The binder covers a helical surface of an Hpt domain-containing protein from Roseovarius, where many acidic side chains lie among hydrophobic patches and a few basic residues. It is an antibody Fv, numbered sequentially along each chain. All structures and binding effects here are model predictions, and experiments might show something different.

Target: MLGEHHSEKMPESMRRGIETLRVKFVDEMDSRILSIEAAVADIRNYETCTEAASAIAIAAHNLAGLAPSLGFEEIGTVAAETEQLWEKVRENALLRQCSESERQPALAKVEALLDLLEKTLEEEPFALCAS

Starting design: VH: QVQLVQSGAELKKPGASVKLSCKASGYSLIIYTISWVKQATGQGLEWIGEIRFAYGIAYYNEKFKGRATLTADKSTSTAYMELRSLRSEDSAVYFCARSRIFSPYKIWGTGTTVTVSS VL: DIQMTQSPSSLSASVGDRVTITCKASDHIFYSLAWYQQKPGQAPRLLISGYNRLHTGVPSRFSGSGTGKDYTLTISSLQPEDFATYYCQQKYNNPITFGGGTKVEIK

This is the structural model for those sequences.
């Protein structure tokens, strides 16, 4: 049976599981920010442009998939937009068709994503400061 | 609110050294760089250098290399700038600023006035 | 080193005027340009990042534009509180460099 309780809105074990994942998500935020920034810096180098664009798109994809389920809805939305723009940059880099009109919005969007991740790190006190 | 608290005004003689501090409030500093900017009275802004907490590496404007030393103490969230062999033209306000490595300076300290006179 | 040539060095304008300040980089800076406002006795304040992104809390009368090496700060309708010195900054390559500044005076 369902134990001595018939049903609740959310099981206690599921709530604790989500909070654990949320803490881990925030705990990994500084390495995530550093990784994305390194890829943004590399986008200027034509030899690494495709790899840099792919790295940004992958990081954004992972954030878009994970962040909403942990209560970070705005991160999820901005990450999805970031992924879309950087996939186009990556595709154009493969075709050697990089243009200012495509790169410019993509850079603006990944910077907005980075700002949001930084804000989240600042707003989740003490879980990170304890280390 | 994130703030950068800078050390107090300094009065020095030529040839002396000064060590300025810039304390950041209680966030992880690993994603941040602390930069130092000089502004002499009535003059523009001049970059001295930056220190990156992620790798413990300082970068310098060549003009100040050899006289300036940037350090950081992660345990106190404090960055330091030491300027040696002071000259009268080192008289200025020295700002610290915080940013992510590749971002502009969103947060500035209020500046430390250094006066070098005989 | 990338030099930032800012013009004009000073200007006088009336409340309500459109003000334009230009900044030219000596080499391509790939949109890694910021604009700062500084009032007497204060630290600089970030206005614009990424050449055209308005910083949080900055009035919408401020805007940035540019491409390649040539960048512009525009104040669409000058207000009395906009009396200040404005600096551009490139943060593309070390050493980080600033423009020489533009002092905006209200008539």
């Amino acid at each position: 049976m369902l134990g001595e309780h018939h049903s609740e809105k959310m099981p206690e074990s599921m709530r604790r599981g989500i909070e654990t994942l949320r803490v881990k998500f925030v705990d990994e935020m500084d390495s995530r920010i550093l990784s994305i920034e390194a890829a943004v810096a590399d986008i200027r180098n034509y030899e690494t442009c495709t790899e840099a664009a792919s790295a940004i798109a992958i990081a954004a994809h992972n954030l878009a998939g994970l962040a909403p389920s942990l209560g970070f809805e705005e991160i999820g939305t901005v990450a999805a937009e970031t992924e879309q723009l950087w996939e186009k940059v990556r595709e154009n880099a493969l075709l050697r068709q990089c243009s200012e009109s495509e790169r410019q919005p993509a850079l603006a969007k990944v910077e907005a994503l980075l700002d949001l991740l930084e804000k989240t790190l600042e707003e989740e006190p003490f879980a990170l400061c304890a280390s | 609110q994130v703030q950068l608290v800078q050390s107090g005004a300094e009065l020095k003689k030529p040839g002396a050294s000064v060590k300025l501090s810039c304390k950041a409030s209680g966030y992880s500093l690993i994603i941040y760089t602390i930069s130092w900017v000089k502004q002499a009275t009535g003059q523009g802004l001049e970059w001295i250098g930056e220190i990156r907490f992620a790798y413990g590496i300082a970068y310098y404007n060549e003009k100040f290399k050899g006289r300036a030393t940037l350090t950081a103490d992660k345990s106190t969230s404090t960055a330091y700038m030491e300027l040696r062999s002071l000259r009268s033209e080192d008289s200025a306000v020295y700002f610290c600023a915080r940013s992510r490595i590749f971002s502009p300076y969103k947060i500035w300290g209020t500046g430390t006035t250094v006066t070098v006179s005989s | 080193d990338i030099q930032m040539t800012q013009s004009p060095s000073s200007l006088s304008a009336s409340v309500g005027d459109r003000v334009t300040i230009t900044c030219k980089a000596s080499d391509h800076i790939f949109y890694s340009l910021a604009w700062y406002q500084q009032k007497p006795g204060q630290a600089p304040r970030l206005l614009i990042s990424g050449y055209n992104r308005l910083h949080t809390g900055v009035p919408s009368r401020f805007s940035g534009s540019g491409t390649g090496k040539d960048y512009t700060l525009t104040i669409s309708s000058l207000q009395p509180e906009d009396f200040a010195t404005y600096y551009c900054q490139q943060k593309y390559n070390n050493p980080i460099t600033f423009g020489g500044g533009t002092k905006v005076e209200i008539k």

Each trial mutates the working design, the best so far, and is compared with it.

## Trial 1: light-chain F30D

What does light-chain F30D do in CDR-L1? It is predicted to boost binding and joins the working design. Phenylalanine only grazes target R103, whereas aspartate forms salt bridges with R44 and R103. These probably outweigh repulsion from the target's nearby E100.

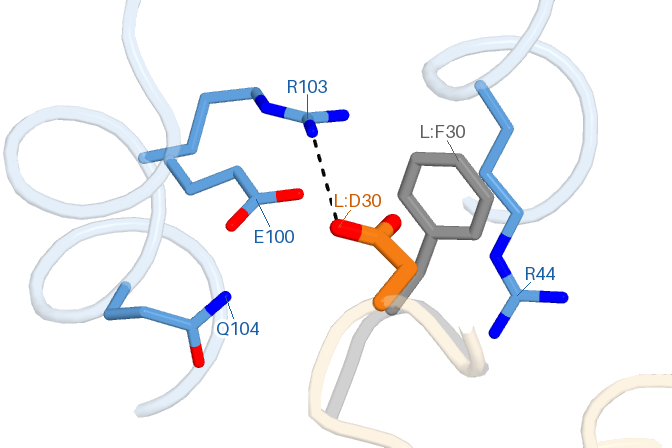
Light-chain F30D near target R44, E100 and R103, with the old side chain gray, the new one orange and target residues blue. These views use one predicted model apiece and draw its polar contacts as dashes; the discussion ignores those that don't recur across predictions.

## Trial 2: light-chain Y51F

How does light-chain Y51F fare in CDR-L2? Computed binding hardly moves, so tyrosine stays. Either ring rests against target Q104, suggesting that the hydroxyl adds little here.

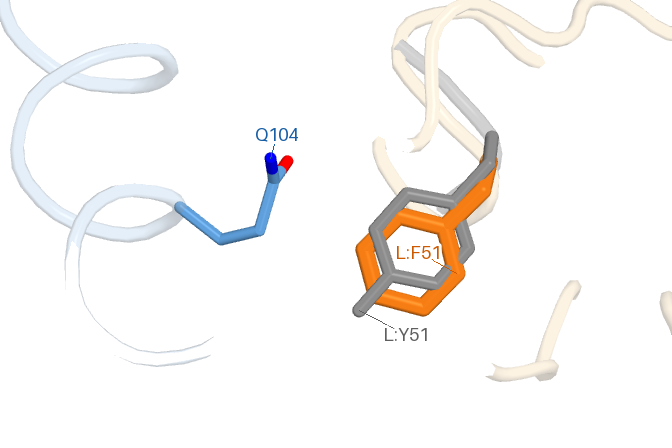
Light-chain Y51F beside target Q104.

## Trial 3: heavy-chain Y27F

Does heavy-chain Y27F, in CDR-H1, make a difference? It ranks about the same and is set aside. Tyrosine lies against target L121 and P125, while phenylalanine just brushes L121. That packing seems to matter little.

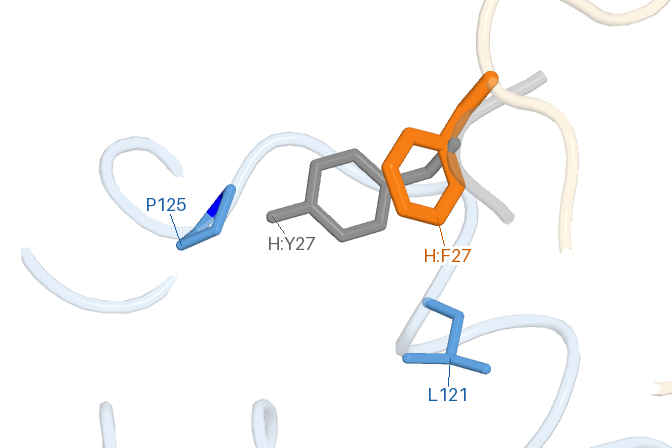
Heavy-chain Y27F near target L121 and P125.

## Trial 4: heavy-chain Y32D

What follows from heavy-chain Y32D in the same loop? Computed binding goes down sharply. Tyrosine packs against target E118 and hydrogen-bonds to E118 and E122. Aspartate loses these contacts and brings a negative charge close to E118, probably adding repulsion to the loss.

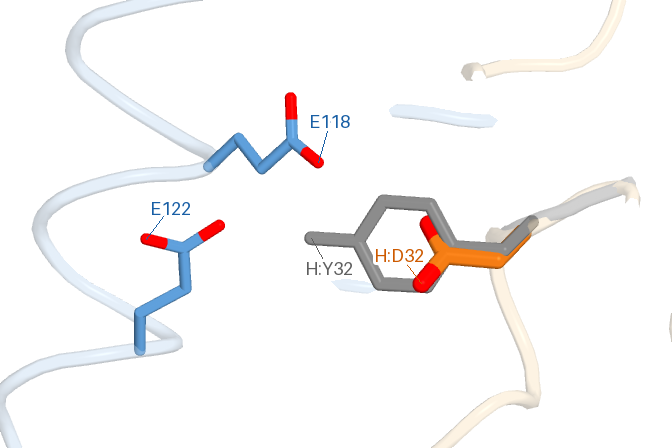
Heavy-chain Y32D near target E118 and E122.

## Trial 5: heavy-chain I31Y

What about heavy-chain I31Y, next door? It is expected to hurt. Isoleucine nestles against target D30, I33 and L34, and tyrosine keeps I33 and L34 but loses D30. Heavy-chain I30 also leaves D30, and heavy-chain Y32 loses its hydrogen bond to E122, so the ring may unsettle the loop.

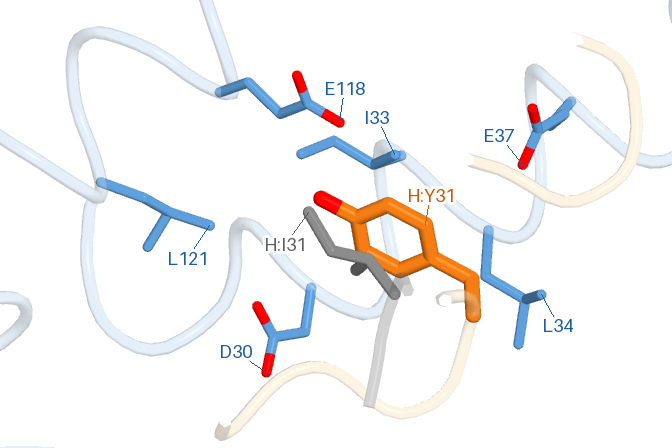
Heavy-chain I31Y near target D30, I33 and L34.

## Trial 6: light-chain S32D

How does light-chain S32D affect CDR-L1? Predicted binding is essentially unchanged, and serine remains. Its hydrogen bond to target R44 gives way to packing and a salt bridge. Light-chain D30 already pairs with that arginine, which may leave little for another acid to gain.

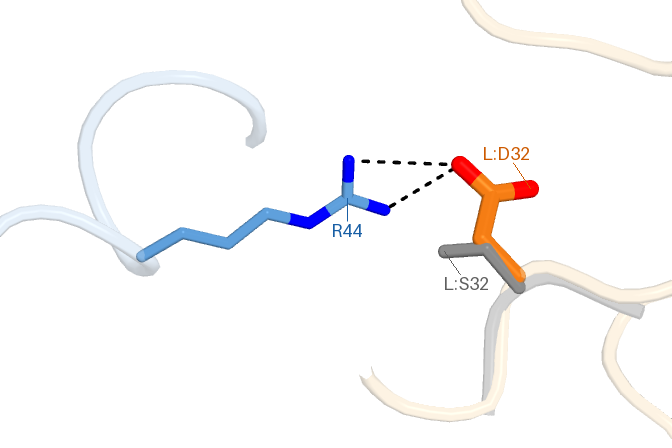
Light-chain S32D beside target R44.

## Trial 7: heavy-chain I31L

Where does heavy-chain I31L leave the design? It ranks worse. Leucine touches target D30, I33 and L34 just as isoleucine does, so the contacts do not explain the drop. Isoleucine's branching near the backbone may fit the site better.

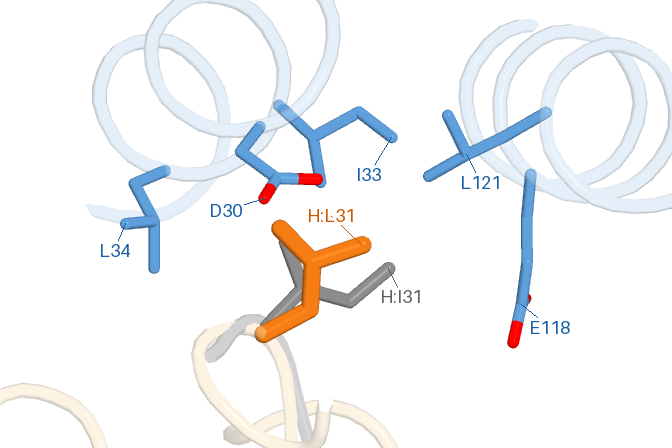
Heavy-chain I31L against target D30, I33 and L34.

## Trial 8: heavy-chain R100H

What happens with heavy-chain R100H in CDR-H3? It is predicted to diminish binding greatly. Arginine packs against target E37, L114 and E118 and forms salt bridges with E37, E111, D115 and E118. Histidine packs and hydrogen-bonds with E37 and E118 but makes no salt bridges. Shorter and mostly neutral, it seems unable to satisfy this acidic cluster.

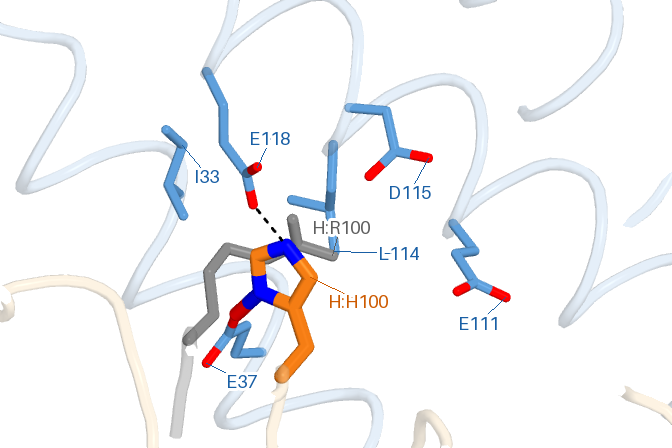
Heavy-chain R100H among target E37, E111, D115 and E118.

## Trial 9: light-chain S32A and R53L

How do light-chain S32A and R53L, in CDR-L1 and CDR-L2, fare together? Computed binding goes down. Alanine cannot make serine's hydrogen bond to target R44, and light-chain D30 loses its salt bridge there too. Arginine's packing on target A108 becomes leucine's glancing contact with Q104, L107 and A108. Either mutation could be responsible.

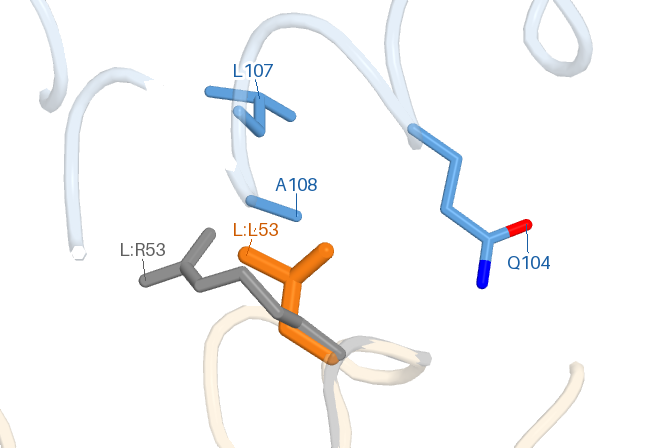
Light-chain R53L near target Q104, L107 and A108, with the old binder overlaid on the new pose.

## Trial 10: heavy-chain Y27L and I31R

What comes of pairing heavy-chain Y27L with I31R? The design ranks far worse. The original residues pack against target L121 and P125, and D30, I33 and L34, respectively, but the mutant cannot be placed reliably, so its contacts are unknown. Earlier trials make position 31 the likelier cause without proving it.

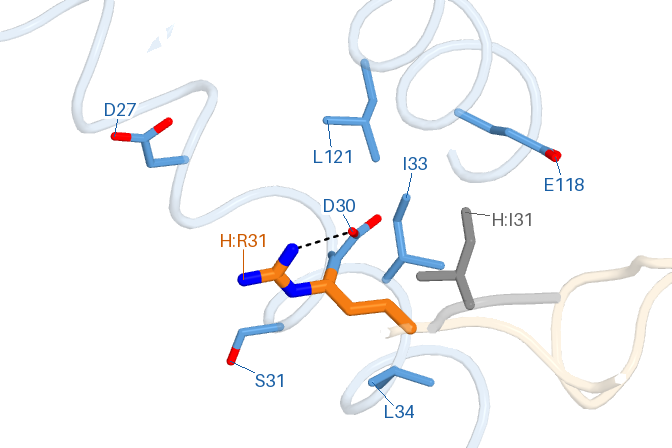
Heavy-chain I31R near target D30, I33 and L34.

## Trial 11: heavy-chain A54P and light-chain Y92R

What is the effect of heavy-chain A54P in CDR-H2 with light-chain Y92R in CDR-L3? Computed binding stays about level, and neither is kept. Proline packs on target L34, which alanine only skims. Arginine retains tyrosine's packing on target R44 and hydrogen-bonds to its backbone, but sits near the positive R103. Gains and costs may cancel.

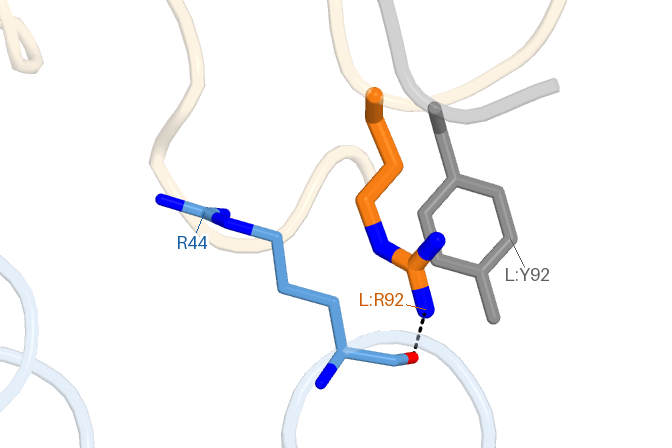
Light-chain Y92R beside target R44.

## Trial 12: light-chain D30I

How does light-chain D30I compare? It is expected to hurt. The salt bridges to target R44 and R103 vanish, leaving faint contact with E100 and L107, and light-chain S32 loses its hydrogen bond to R44. As in the first trial, an acid seems to suit this spot better than a hydrophobic residue.

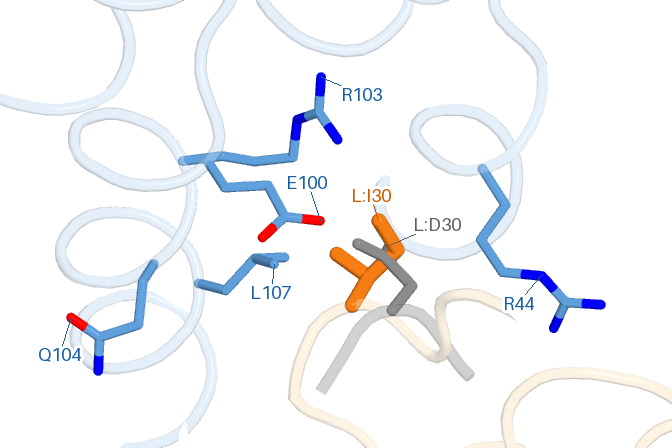
Light-chain D30I near target R44, E100, R103 and L107.

## Trial 13: heavy-chain R100Y and light-chain D30Y

What do heavy-chain R100Y and light-chain D30Y do together? Computed binding goes down steeply. The heavy-chain tyrosine packs against target I33, E37 and E118, and the light-chain one against E100, but both positions lose their salt bridges. Packing appears a poor substitute for charge pairing, although each mutation's share is unknown.

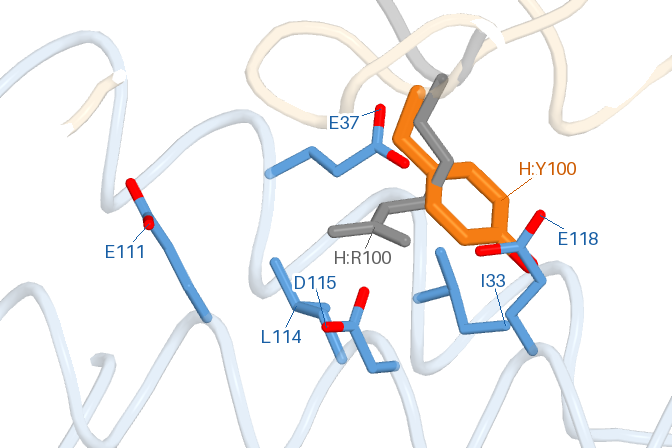
Heavy-chain R100Y among target I33, E37, E111, D115 and E118.

## Trial 14: heavy-chain I101K and light-chain N52G

What changes with heavy-chain I101K in CDR-H3 and light-chain N52G in CDR-L2? The pair is expected to help, and both enter the working design. Isoleucine grazes target L34 and E37, and lysine only E37. Glycine brushes Q104, where asparagine had no lasting contact. Meanwhile light-chain Y51 gains packing on target L107, A108 and E111, though light-chain D30 lets go of R44. Glycine may let its loop settle, and lysine may suit the acidic surroundings, but neither is tested alone.

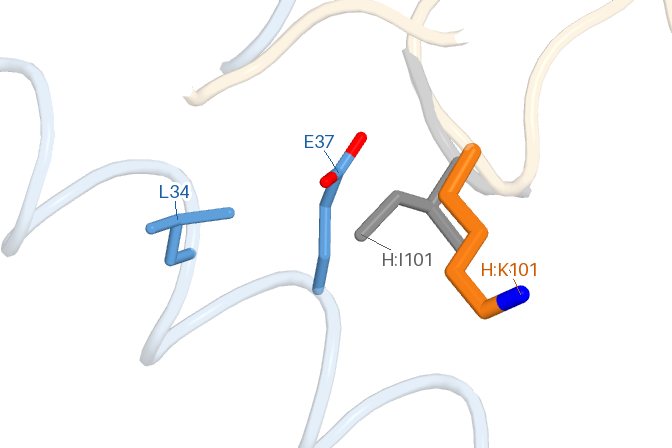
Heavy-chain I101K near target L34 and E37.

## Trial 15: heavy-chain F102T

How does heavy-chain F102T play out in CDR-H3? It is predicted to boost binding and is carried forward. Phenylalanine packs against target E37 and A41. Threonine packs against E37 and V40, hydrogen-bonds to E37 and E111, and adds a backbone hydrogen bond to E37, as does heavy-chain K101. A small polar residue probably lets the loop engage these acids more closely.

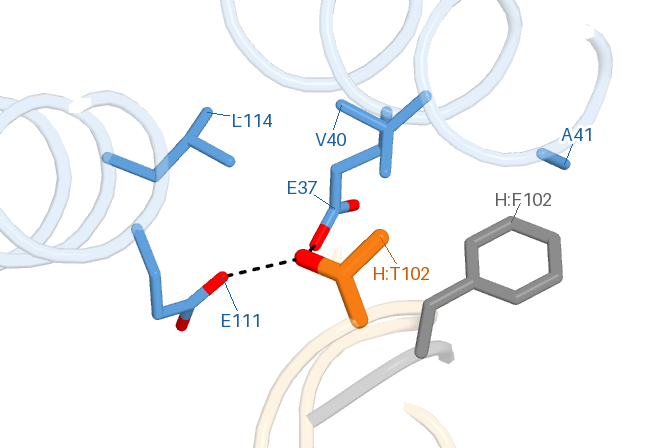
Heavy-chain F102T among target E37, V40, A41 and E111.

## Trial 16: heavy-chain S103R

What does heavy-chain S103R bring to that loop? The design ranks far worse. Serine lightly touches target E37 and E111, while the arginine variant has no trustworthy pose from which to read contacts. Its charge looks suitable, but there may be no room for its bulk.

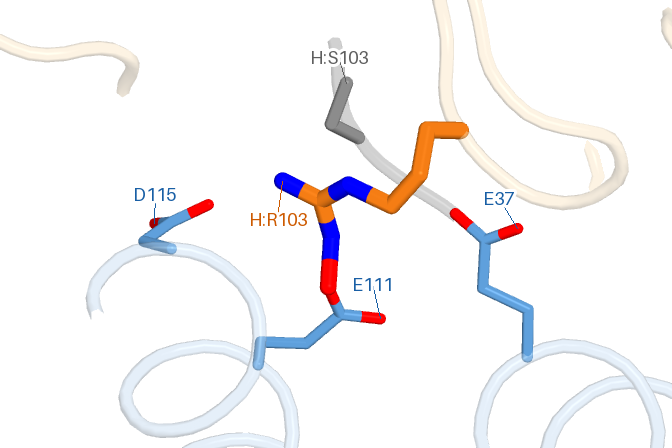
Heavy-chain S103R near target E37, E111 and D115.

## Trial 17: heavy-chain Y27H

Does heavy-chain Y27H shift anything? Predicted binding holds steady, so tyrosine stays. By now tyrosine has no persistent target contact, and histidine's packing against target E122 brings no evident benefit.

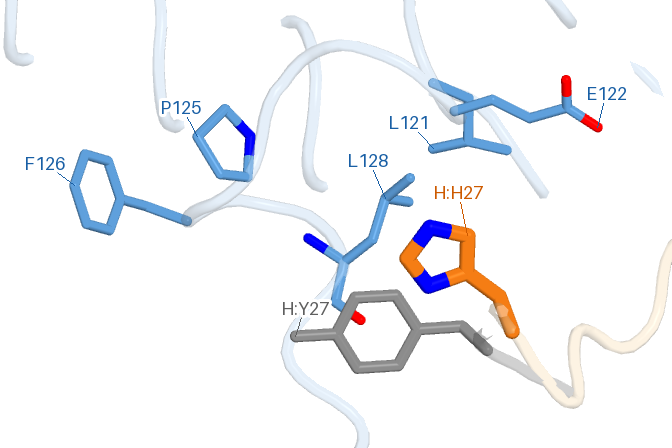
Heavy-chain Y27H near target L121, E122 and P125.

## What the target wants

The best design comes from trial 15 and carries heavy-chain I101K and F102T with light-chain F30D and N52G. It ranks far better than the start, with a confidently predicted interface.

Final design: VH: QVQLVQSGAELKKPGASVKLSCKASGYSLIIYTISWVKQATGQGLEWIGEIRFAYGIAYYNEKFKGRATLTADKSTSTAYMELRSLRSEDSAVYFCARSRKTSPYKIWGTGTTVTVSS VL: DIQMTQSPSSLSASVGDRVTITCKASDHIDYSLAWYQQKPGQAPRLLISGYGRLHTGVPSRFSGSGTGKDYTLTISSLQPEDFATYYCQQKYNNPITFGGGTKVEIK

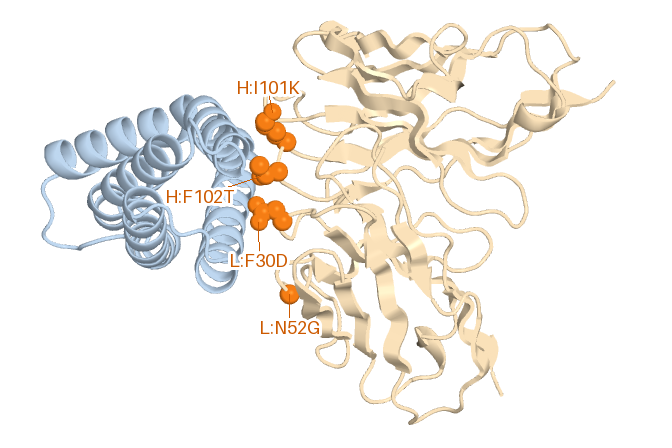
The final complex, with the target pale blue, the binder pale orange and side chains that differ from the start as orange spheres.

The predictions favor positive charge and hydrogen-bond donors facing the target's E37, E111, D115, E118 and E122. Heavy-chain R100 is central, with tyrosine at heavy-chain 32 and the small, polar threonine at heavy-chain 102. Heavy-chain R98 and K106 and light-chain R53 add salt bridges, though none is tested alone.

Elsewhere they favor isoleucine at heavy-chain 31 against target I33 and L34, an aromatic ring at light-chain 51, finally lying over L107 and A108, and aspartate at light-chain 30 facing R103. Heavy-chain 27 tolerates each ring tried.

They argue against an acid at heavy-chain 32, replacing heavy-chain R100 or I31, and a hydrophobic residue at light-chain 30. Arginine at heavy-chain 103 is also disfavored, suggesting that even on this acidic surface a positive charge helps only where it fits.